# Reading a minibinder's interface with CusF

The binder covers a stretch of β-sheet and an adjoining loop on CusF, a bacterial copper and silver efflux protein. This surface includes charged side chains, threonines, valine and methionines, and the 63-residue minibinder meets it with its first and third helices.

Target sequence: MKKVMMFFVACALTATSAMADEHDAMTEGELRKIDQAGQRVTLRHGPIDNLKMPPMTMVFRVQDASDLEGLTAGDKVRFHAEEENGSYVVTELEKAD

Starting binder: SLREMIEAEIFYELSTFHQEYYAETGDKAKAIRLSEERLDGLDVSQYLRDDFLPYLEIIRNSN

Here is the predicted structure of the unmutated complex.
Amino acid sequence: MKKVMMFFVACALTATSAMADEHDAMTEGELRKIDQAGQRVTLRHGPIDNLKMPPMTMVFRVQDASDLEGLTAGDKVRFHAEEENGSYVVTELEKAD
Amino acid sequence: SLREMIEAEIFYELSTFHQEYYAETGDKAKAIRLSEERLDGLDVSQYLRDDFLPYLEIIRNSN
């Protein structure tokens, strides 16, 4: 009896893996520099899975300049980035706790 | 810290020089070479090298 119940628990987790292929995953990072006029940020970030990028520091372009309001160097953030024509663009950016 | 702010400024200048040169010329290999030359001409800390060299490797291997 007990062996059969272990089998059913293992199958329930596979459905969530299918959603991990989407490009909406958020990345954690720390703002090193903000250039509002240039619409760029320097981020020291964790792994970016949708770009297959390891933890590093990189300069990103920012798609929506309004996302930069209220942020300052040293802030912890969560963001989503995409590659666009040889550039890296932040498409979502929010302050983390 | 003041050190982190200074290094972030230098990193930003090196990175945007590369990005602007590449955007203007389309010559990625030369953009990388000039960025390496600028880095070599600076008296920079090990912390900045540890940040910038991986960035150049990612850029070198990108499309």
């Amino acid at each position: 009896m007990k062996k059969v119940m272990m089998f059913f628990v293992a199958c329930a987790l596979t459905a969530t893996s299918a959603m991990a292929d989407e490009h909406d995953a958020m990345t954690e990072g720390e703002l090193r520099k903000i250039d509002q006029a240039g619409q760029r940020v320097t981020l020291r970030h964790g792994p970016i899975d949708n770009l297959k990028m390891p933890p590093m520091t990189m300069v990103f372009r920012v798609q929506d300049a309004s996302d930069l309001e209220g942020l300052t160097a040293g802030d912890k953030v969560r963001f989503h980035a995409e590659e666009e024509n040889g550039s890296y663009v932040v498409t979502e950016l929010e302050k983390a706790d | 810290s003041l050190r982190e702010m200074i290094e972030a400024e230098i990193f930003y200048e090196l990175s945007t020089f590369h990005q602007e040169y590449y955007a203007e010329t389309g010559d990625k290999a030369k953009a990388i070479r000039l960025s390496e030359e600028r880095l070599d001409g600076l008296d920079v800390s090990q912390y900045l090298r540890d940040d910038f060299l991986p960035y150049l490797e990612i850029i070198r291997n990108s499309n």

All structures and binding changes here are computed predictions, not experimental observations. Each variant is compared with its parent, the best design so far.

## 1. Asp51 to Ser and Tyr55 to Phe

In binder helix 3, Asp51 forms a salt bridge with target Arg32, and Tyr55 rests on target Met56 and Met58. If they become Ser and Phe, is binding predicted to drop?

Result: Yes, it is predicted to drop, and the parent stays. The variant cannot be placed reliably, and neither mutation can be blamed alone.

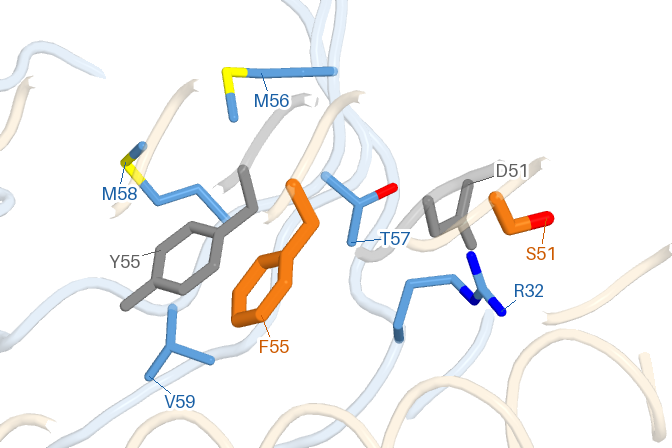
Asp51 to Ser and Tyr55 to Phe, overlaid on the parent's pose near target Arg32, Met56 and Met58, with old side chains gray, new ones orange and target residues blue. In every panel, a dashed line is a polar contact in that particular model; only those that persist from model to model count as bonds in the text.

## 2. Asp51 to Lys

Would changing binder Asp51, the partner of target Arg32, to Lys be a step backward?

Result: Yes, predicted binding worsens, so Asp51 stays. The pose is uncertain, but lysine may be repelled by nearby target arginines.

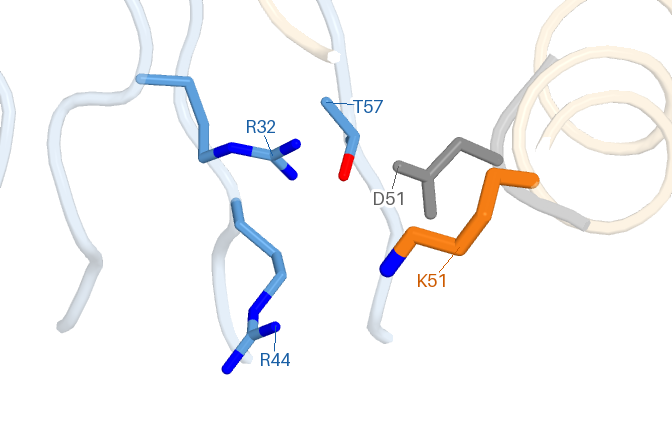
Asp51 to Lys, overlaid on the parent's pose near target Arg32, Arg44 and Thr57.

## 3. Asp51 to Leu

Does the binder stick better if its Asp51, paired with target Arg32, becomes Leu?

Result: No, predicted binding stays roughly where it was, and the parent is retained. Leucine only grazes target Thr57, suggesting that the salt bridge is dispensable in this parent.

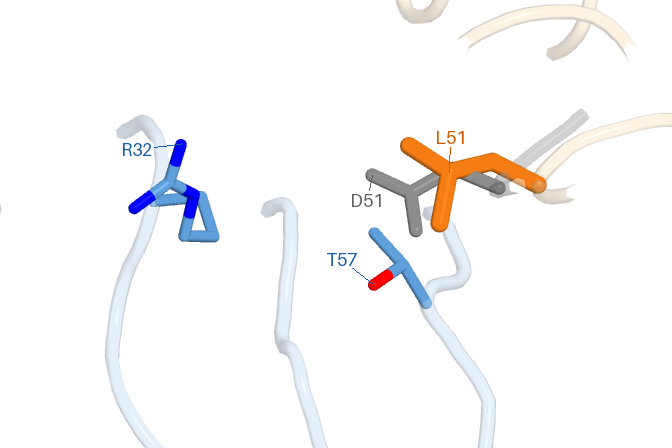
Asp51 to Leu beside target Arg32 and Thr57.

## 4. Ile58 to Phe

Binder Ile58, in helix 3, lies against target Pro54 and Met56. Is Phe likely to make the binder stickier?

Result: Yes, it is predicted to be much stickier, and this variant becomes the parent. Phe58 keeps those contacts and adds target Met53, Met58 and Tyr88, although binder Tyr55 loses target Met56. The broad ring probably suits the flexible, polarizable methionines around it.

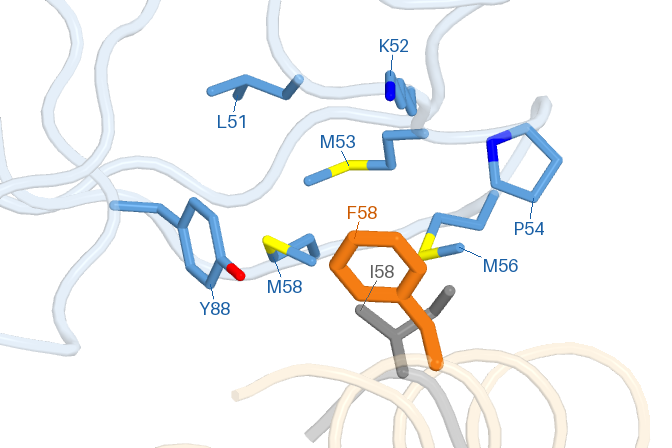
Ile58 to Phe among target Met53, Pro54, Met56, Met58 and Tyr88.

## 5. Phe11 to Ile and Ile59 to Leu

Binder Phe11, in helix 1, covers target Thr42, Thr57, Met58 and Val59, while binder Ile59 brushes target Tyr88. What's the verdict on Phe11 to Ile with Ile59 to Leu?

Result: Strongly unfavorable in the prediction, so neither is kept. No dependable pose emerges. Losing the ring may strip away packing, but the mutations' effects cannot be separated.

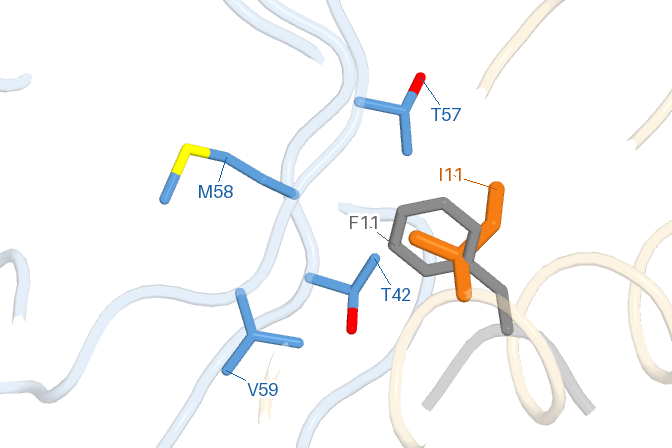
Phe11 to Ile beside target Thr42, Thr57, Met58 and Val59.

## 6. Tyr12 to Asp

Binder Tyr12, in helix 1, contacts target Lys33, Asp35, Arg40 and Val59, and hydrogen-bonds to that aspartate. Does Tyr12 to Asp improve binding?

Result: No, computed binding is far worse, and the parent stands. The placement is unclear, but the mutation likely sacrifices ring packing while bringing negative charge near target Asp35.

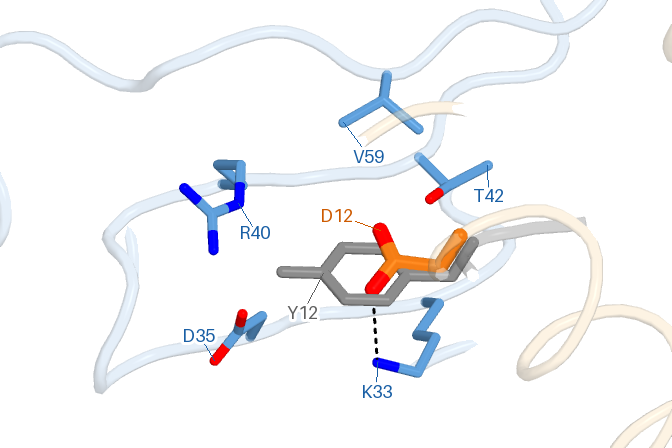
Tyr12 to Asp beside target Lys33, Asp35, Arg40 and Val59.

## 7. Phe11 to Leu

Suppose binder Phe11, which spans target Thr42, Thr57, Met58 and Val59, becomes Leu. Is binding predicted to drop?

Result: Yes, a steep drop is predicted, so Phe11 stays. Leucine reaches only target Thr57. Being hydrophobic is apparently insufficient without the ring's breadth.

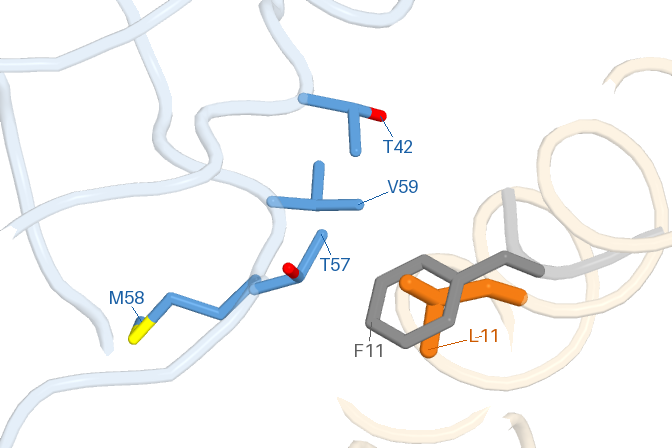
Phe11 to Leu against target Thr42, Thr57, Met58 and Val59.

## 8. Glu20 to Arg

Binder Glu20, in helix 1, forms a salt bridge with target Arg40. Would Arg here set the binder back?

Result: Yes, modelled binding worsens greatly, and the mutation is dropped. Arg20 finds no lasting partner, and packing is lost between binder Glu9 and target Lys33, and between binder Thr16 and target Arg40. Charge repulsion may disturb the helix's fit.

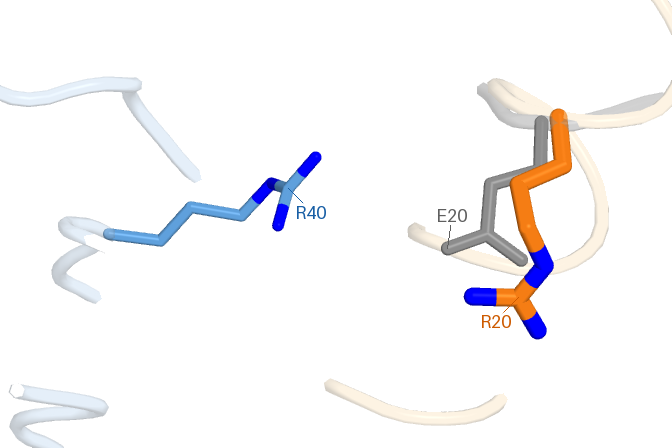
Glu20 to Arg beside target Arg40.

## 9. Glu20 to Asp

Does shortening binder Glu20, which pairs with target Arg40, to Asp help the binder stick?

Result: No, predicted binding is about level, and the parent is unchanged. Asp20 keeps the salt bridge, so charge seems to matter more than length.

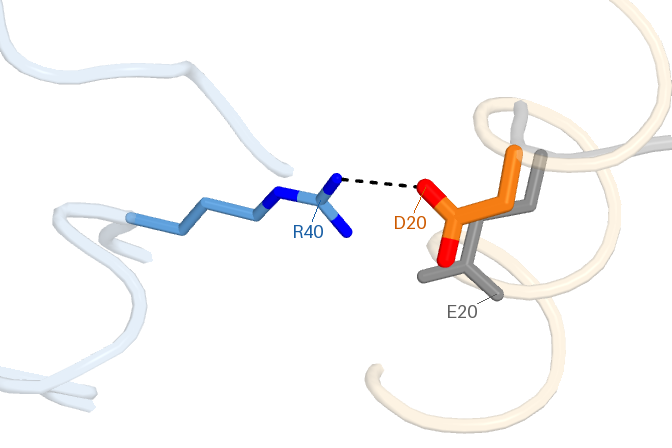
Glu20 to Asp beside target Arg40.

## 10. Ser15 to Ile

Binder Ser15, in helix 1, sits against target Val59. Is Ile likely to give a stickier binder?

Result: No, it is expected to be far less sticky, so Ser15 stays. Isoleucine still touches target Val59, and the contacts do not explain the loss. The space may be too tight for a branched side chain.

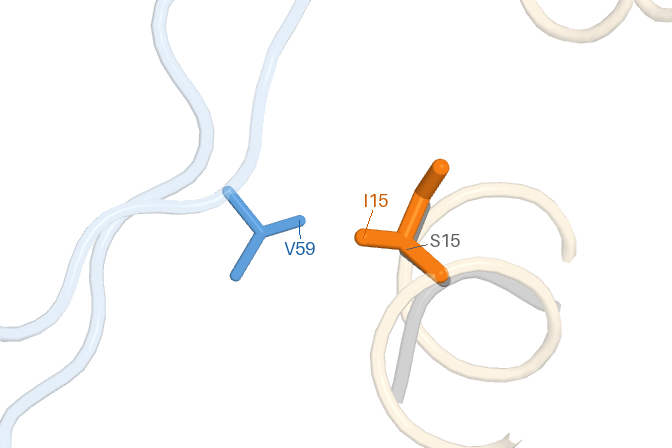
Ser15 to Ile against target Val59.

## 11. Phe58 to Met

Binder Phe58 nestles among target Met53, Pro54, Met56, Met58 and Tyr88. What's the verdict on Phe58 to Met?

Result: Unfavorable, with much weaker predicted binding, so Phe58 remains. Methionine retains only target Met53 and Met56, probably because a slender chain cannot fill the site as a ring does.

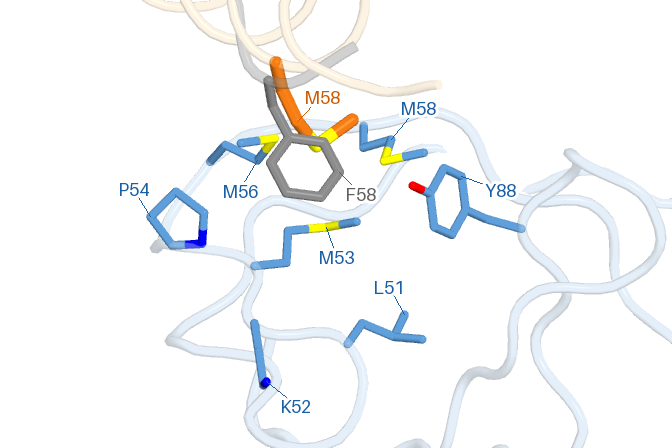
Phe58 to Met among target Met53, Pro54, Met56, Met58 and Tyr88.

## 12. Asp51 to His

In the current parent, binder Asp51 forms a salt bridge with target Arg44 and touches target Thr57. Does Asp51 to His improve binding?

Result: No, predicted binding is far worse, and Asp51 is kept. Histidine makes no stable contact, though binder Ile59 gains packing against target Tyr88. Leucine is tolerated in the earlier parent, so either the Arg44 pairing matters more or histidine fits poorly.

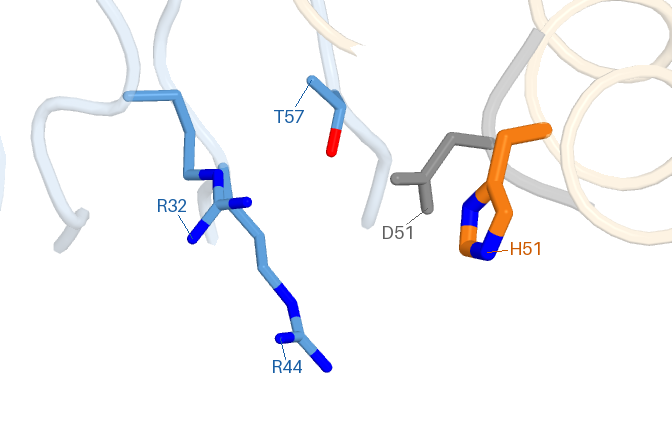
Asp51 to His near target Arg32, Arg44 and Thr57.

## 13. Gln19 to Ile

Binder Gln19, in helix 1, hydrogen-bonds to the backbone of target Val59. Assuming it becomes Ile, is binding predicted to fall?

Result: Yes, it is predicted to fall sharply, and Gln19 stays. There is no trustworthy pose, but isoleucine's side chain cannot form that hydrogen bond, a plausible cause.

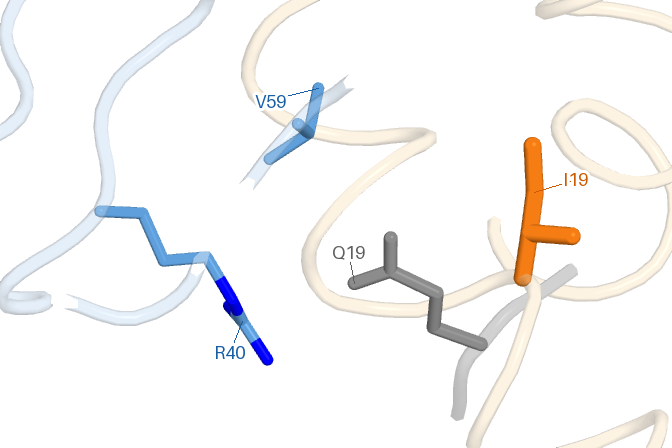
Gln19 to Ile, overlaid on the parent's pose near target Arg40 and Val59.

## 14. Tyr12 to Phe and Glu20 to Asp

Binder Tyr12 lies on target Lys33, Asp35, Arg40 and Val59, hydrogen-bonding to Asp35, while binder Glu20 pairs with target Arg40. Would changing them to Phe and Asp be a step backward?

Result: No, it is a predicted step forward, and both mutations enter the parent. Phe12 preserves the packing without the hydrogen bond, and Asp20 preserves the salt bridge. Asp20 alone is about neutral, which points to Phe12 or the combination. The contacts do not explain the gain, though burying the hydroxyl may cost more than its bond repays.

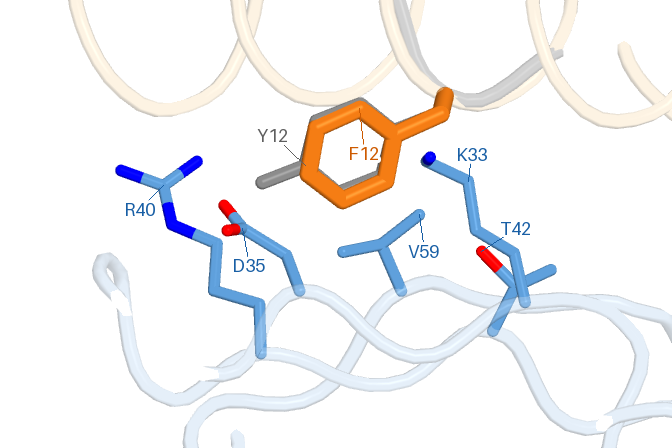
Tyr12 to Phe beside target Lys33, Asp35, Arg40 and Val59.

## 15. Phe11 to Ser and Thr16 to Glu

Binder Phe11 covers target Thr42, Thr57, Met58 and Val59, and binder Thr16 leans on target Arg40. Does Phe11 to Ser with Thr16 to Glu make the binder stick better?

Result: No, computed binding is much worse, and both are discarded. The pose is unresolved. Given the other Phe11 variants, ring loss is the likely cause, but Glu16 is untested alone.

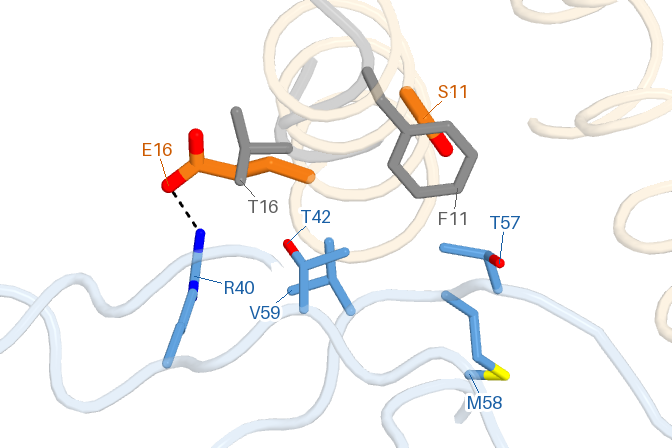
Phe11 to Ser and Thr16 to Glu near target Arg40, Thr42, Thr57, Met58 and Val59.

## 16. Gln19 to Ser

Binder Gln19 now hydrogen-bonds to target Arg40 as well as the backbone of target Val59. Is Ser likely to be stickier?

Result: No, it is predicted to be much less sticky, so Gln19 remains. Serine holds no steady contact, although binder Ala8 now meets target Arg32. It is polar but probably too short to bridge the gap.

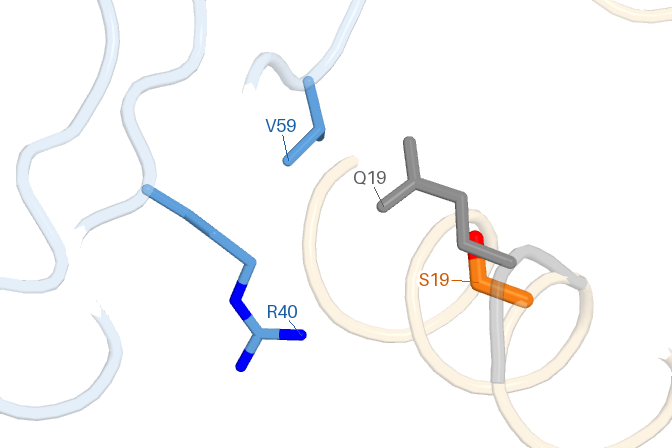
Gln19 to Ser near target Arg40 and Val59.

## 17. Phe11 to Leu

Binder Phe11 still rests on target Thr42, Thr57, Met58 and Val59. What's the verdict on Leu now that the parent carries Phe12 and Asp20?

Result: Unfavorable again, with far weaker predicted binding, and Phe11 stays. Leucine touches only target Thr57. Binder Asp20 gains a salt bridge with target Arg61, while binder Gln19 loses its bond to target Arg40. The ring appears necessary in both parents.

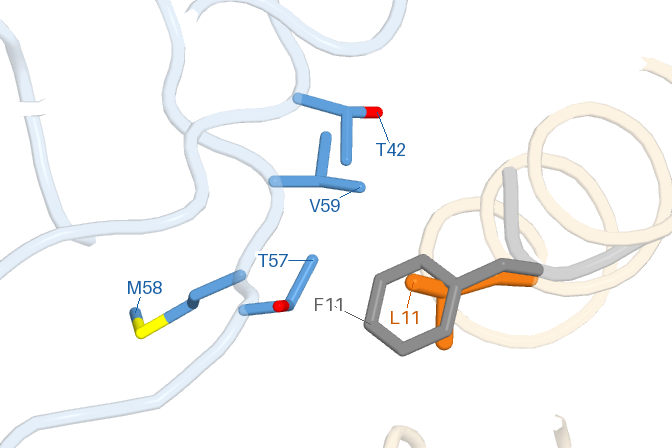
Phe11 to Leu beside target Thr42, Thr57, Met58 and Val59.

## 18. Pro54 to Gln

The binder's own Pro54, in helix 3, only skims target Met56. Does Pro54 to Gln improve binding?

Result: Yes, predicted binding improves greatly, making this the parent. Gln54 hydrogen-bonds to the backbone of target Pro55 and lies against target Met56, which binder Tyr55 also regains. The added contacts probably help, and removing proline may steady the helix.

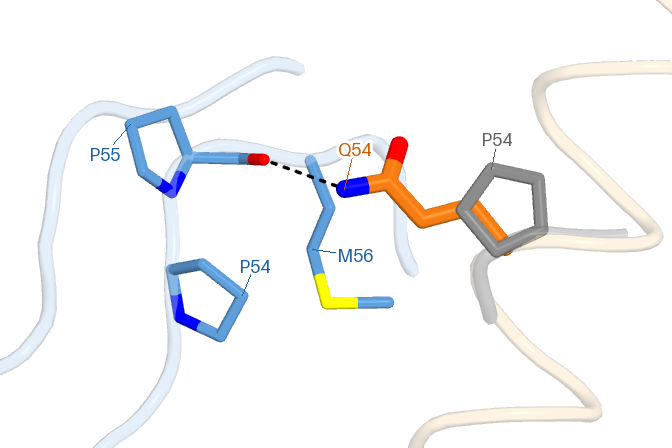
Binder Pro54 to Gln beside target Pro54, Pro55 and Met56.

## 19. Glu4 to Arg

Binder Glu4, early in helix 1, makes glancing contact with target Arg32. If it becomes Arg, is binding predicted to drop?

Result: No, it is predicted to stay about level, and the parent is kept. Arg4 has no persistent target contact, suggesting that this peripheral position contributes little.

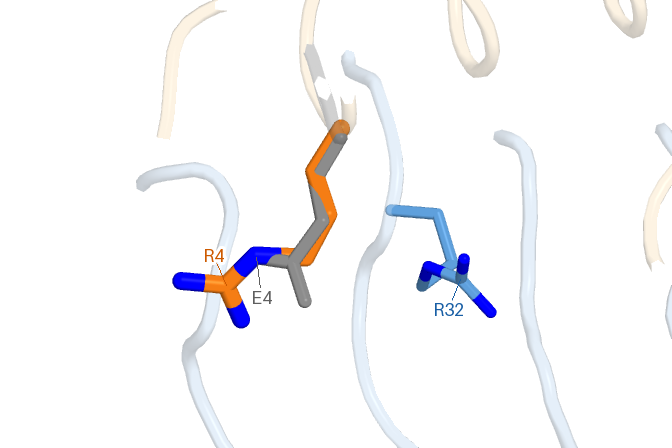
Glu4 to Arg near target Arg32.

## What does CusF want from a binder?

The best design overall is variant 18, which carries Tyr12 to Phe, Glu20 to Asp, Pro54 to Gln and Ile58 to Phe. It is predicted to bind far better than the start, with a confidently modelled interface.

Final binder: SLREMIEAEIFFELSTFHQDYYAETGDKAKAIRLSEERLDGLDVSQYLRDDFLQYLEFIRNSN

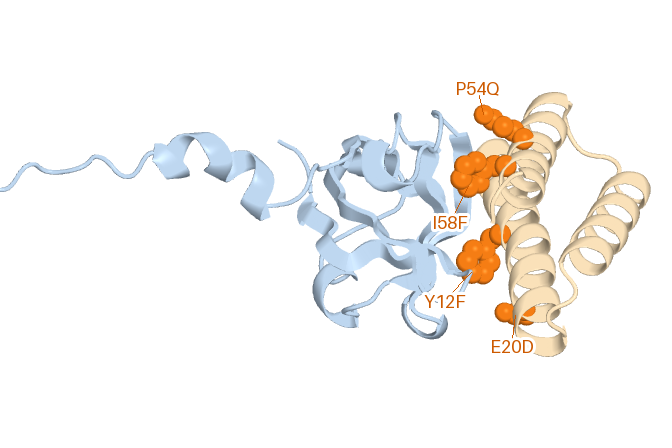
The final complex, with the target pale blue, the binder pale orange and side chains that differ from the start as orange spheres.

On binder helix 1, the predictions favor aromatic rings at positions 11 and 12, spread across the sheet around target Val59. They also favor a small residue at 15, a glutamine at 19 that reaches the target backbone, and an acid of either length at 20 facing target Arg40.

On helix 3, they favor Phe58 among the target's methionines, with binder Tyr55 alongside, and Gln54 bonding to the target's loop backbone. Binder Asp51 pairs with target Arg44, and no tested replacement improves on it.

The changes predicted to hurt most are removing the rings at binder positions 11, 12 or 58, placing bulky Ile at 15 or His at 51, making 19 short or nonpolar, and putting a positive charge at 20.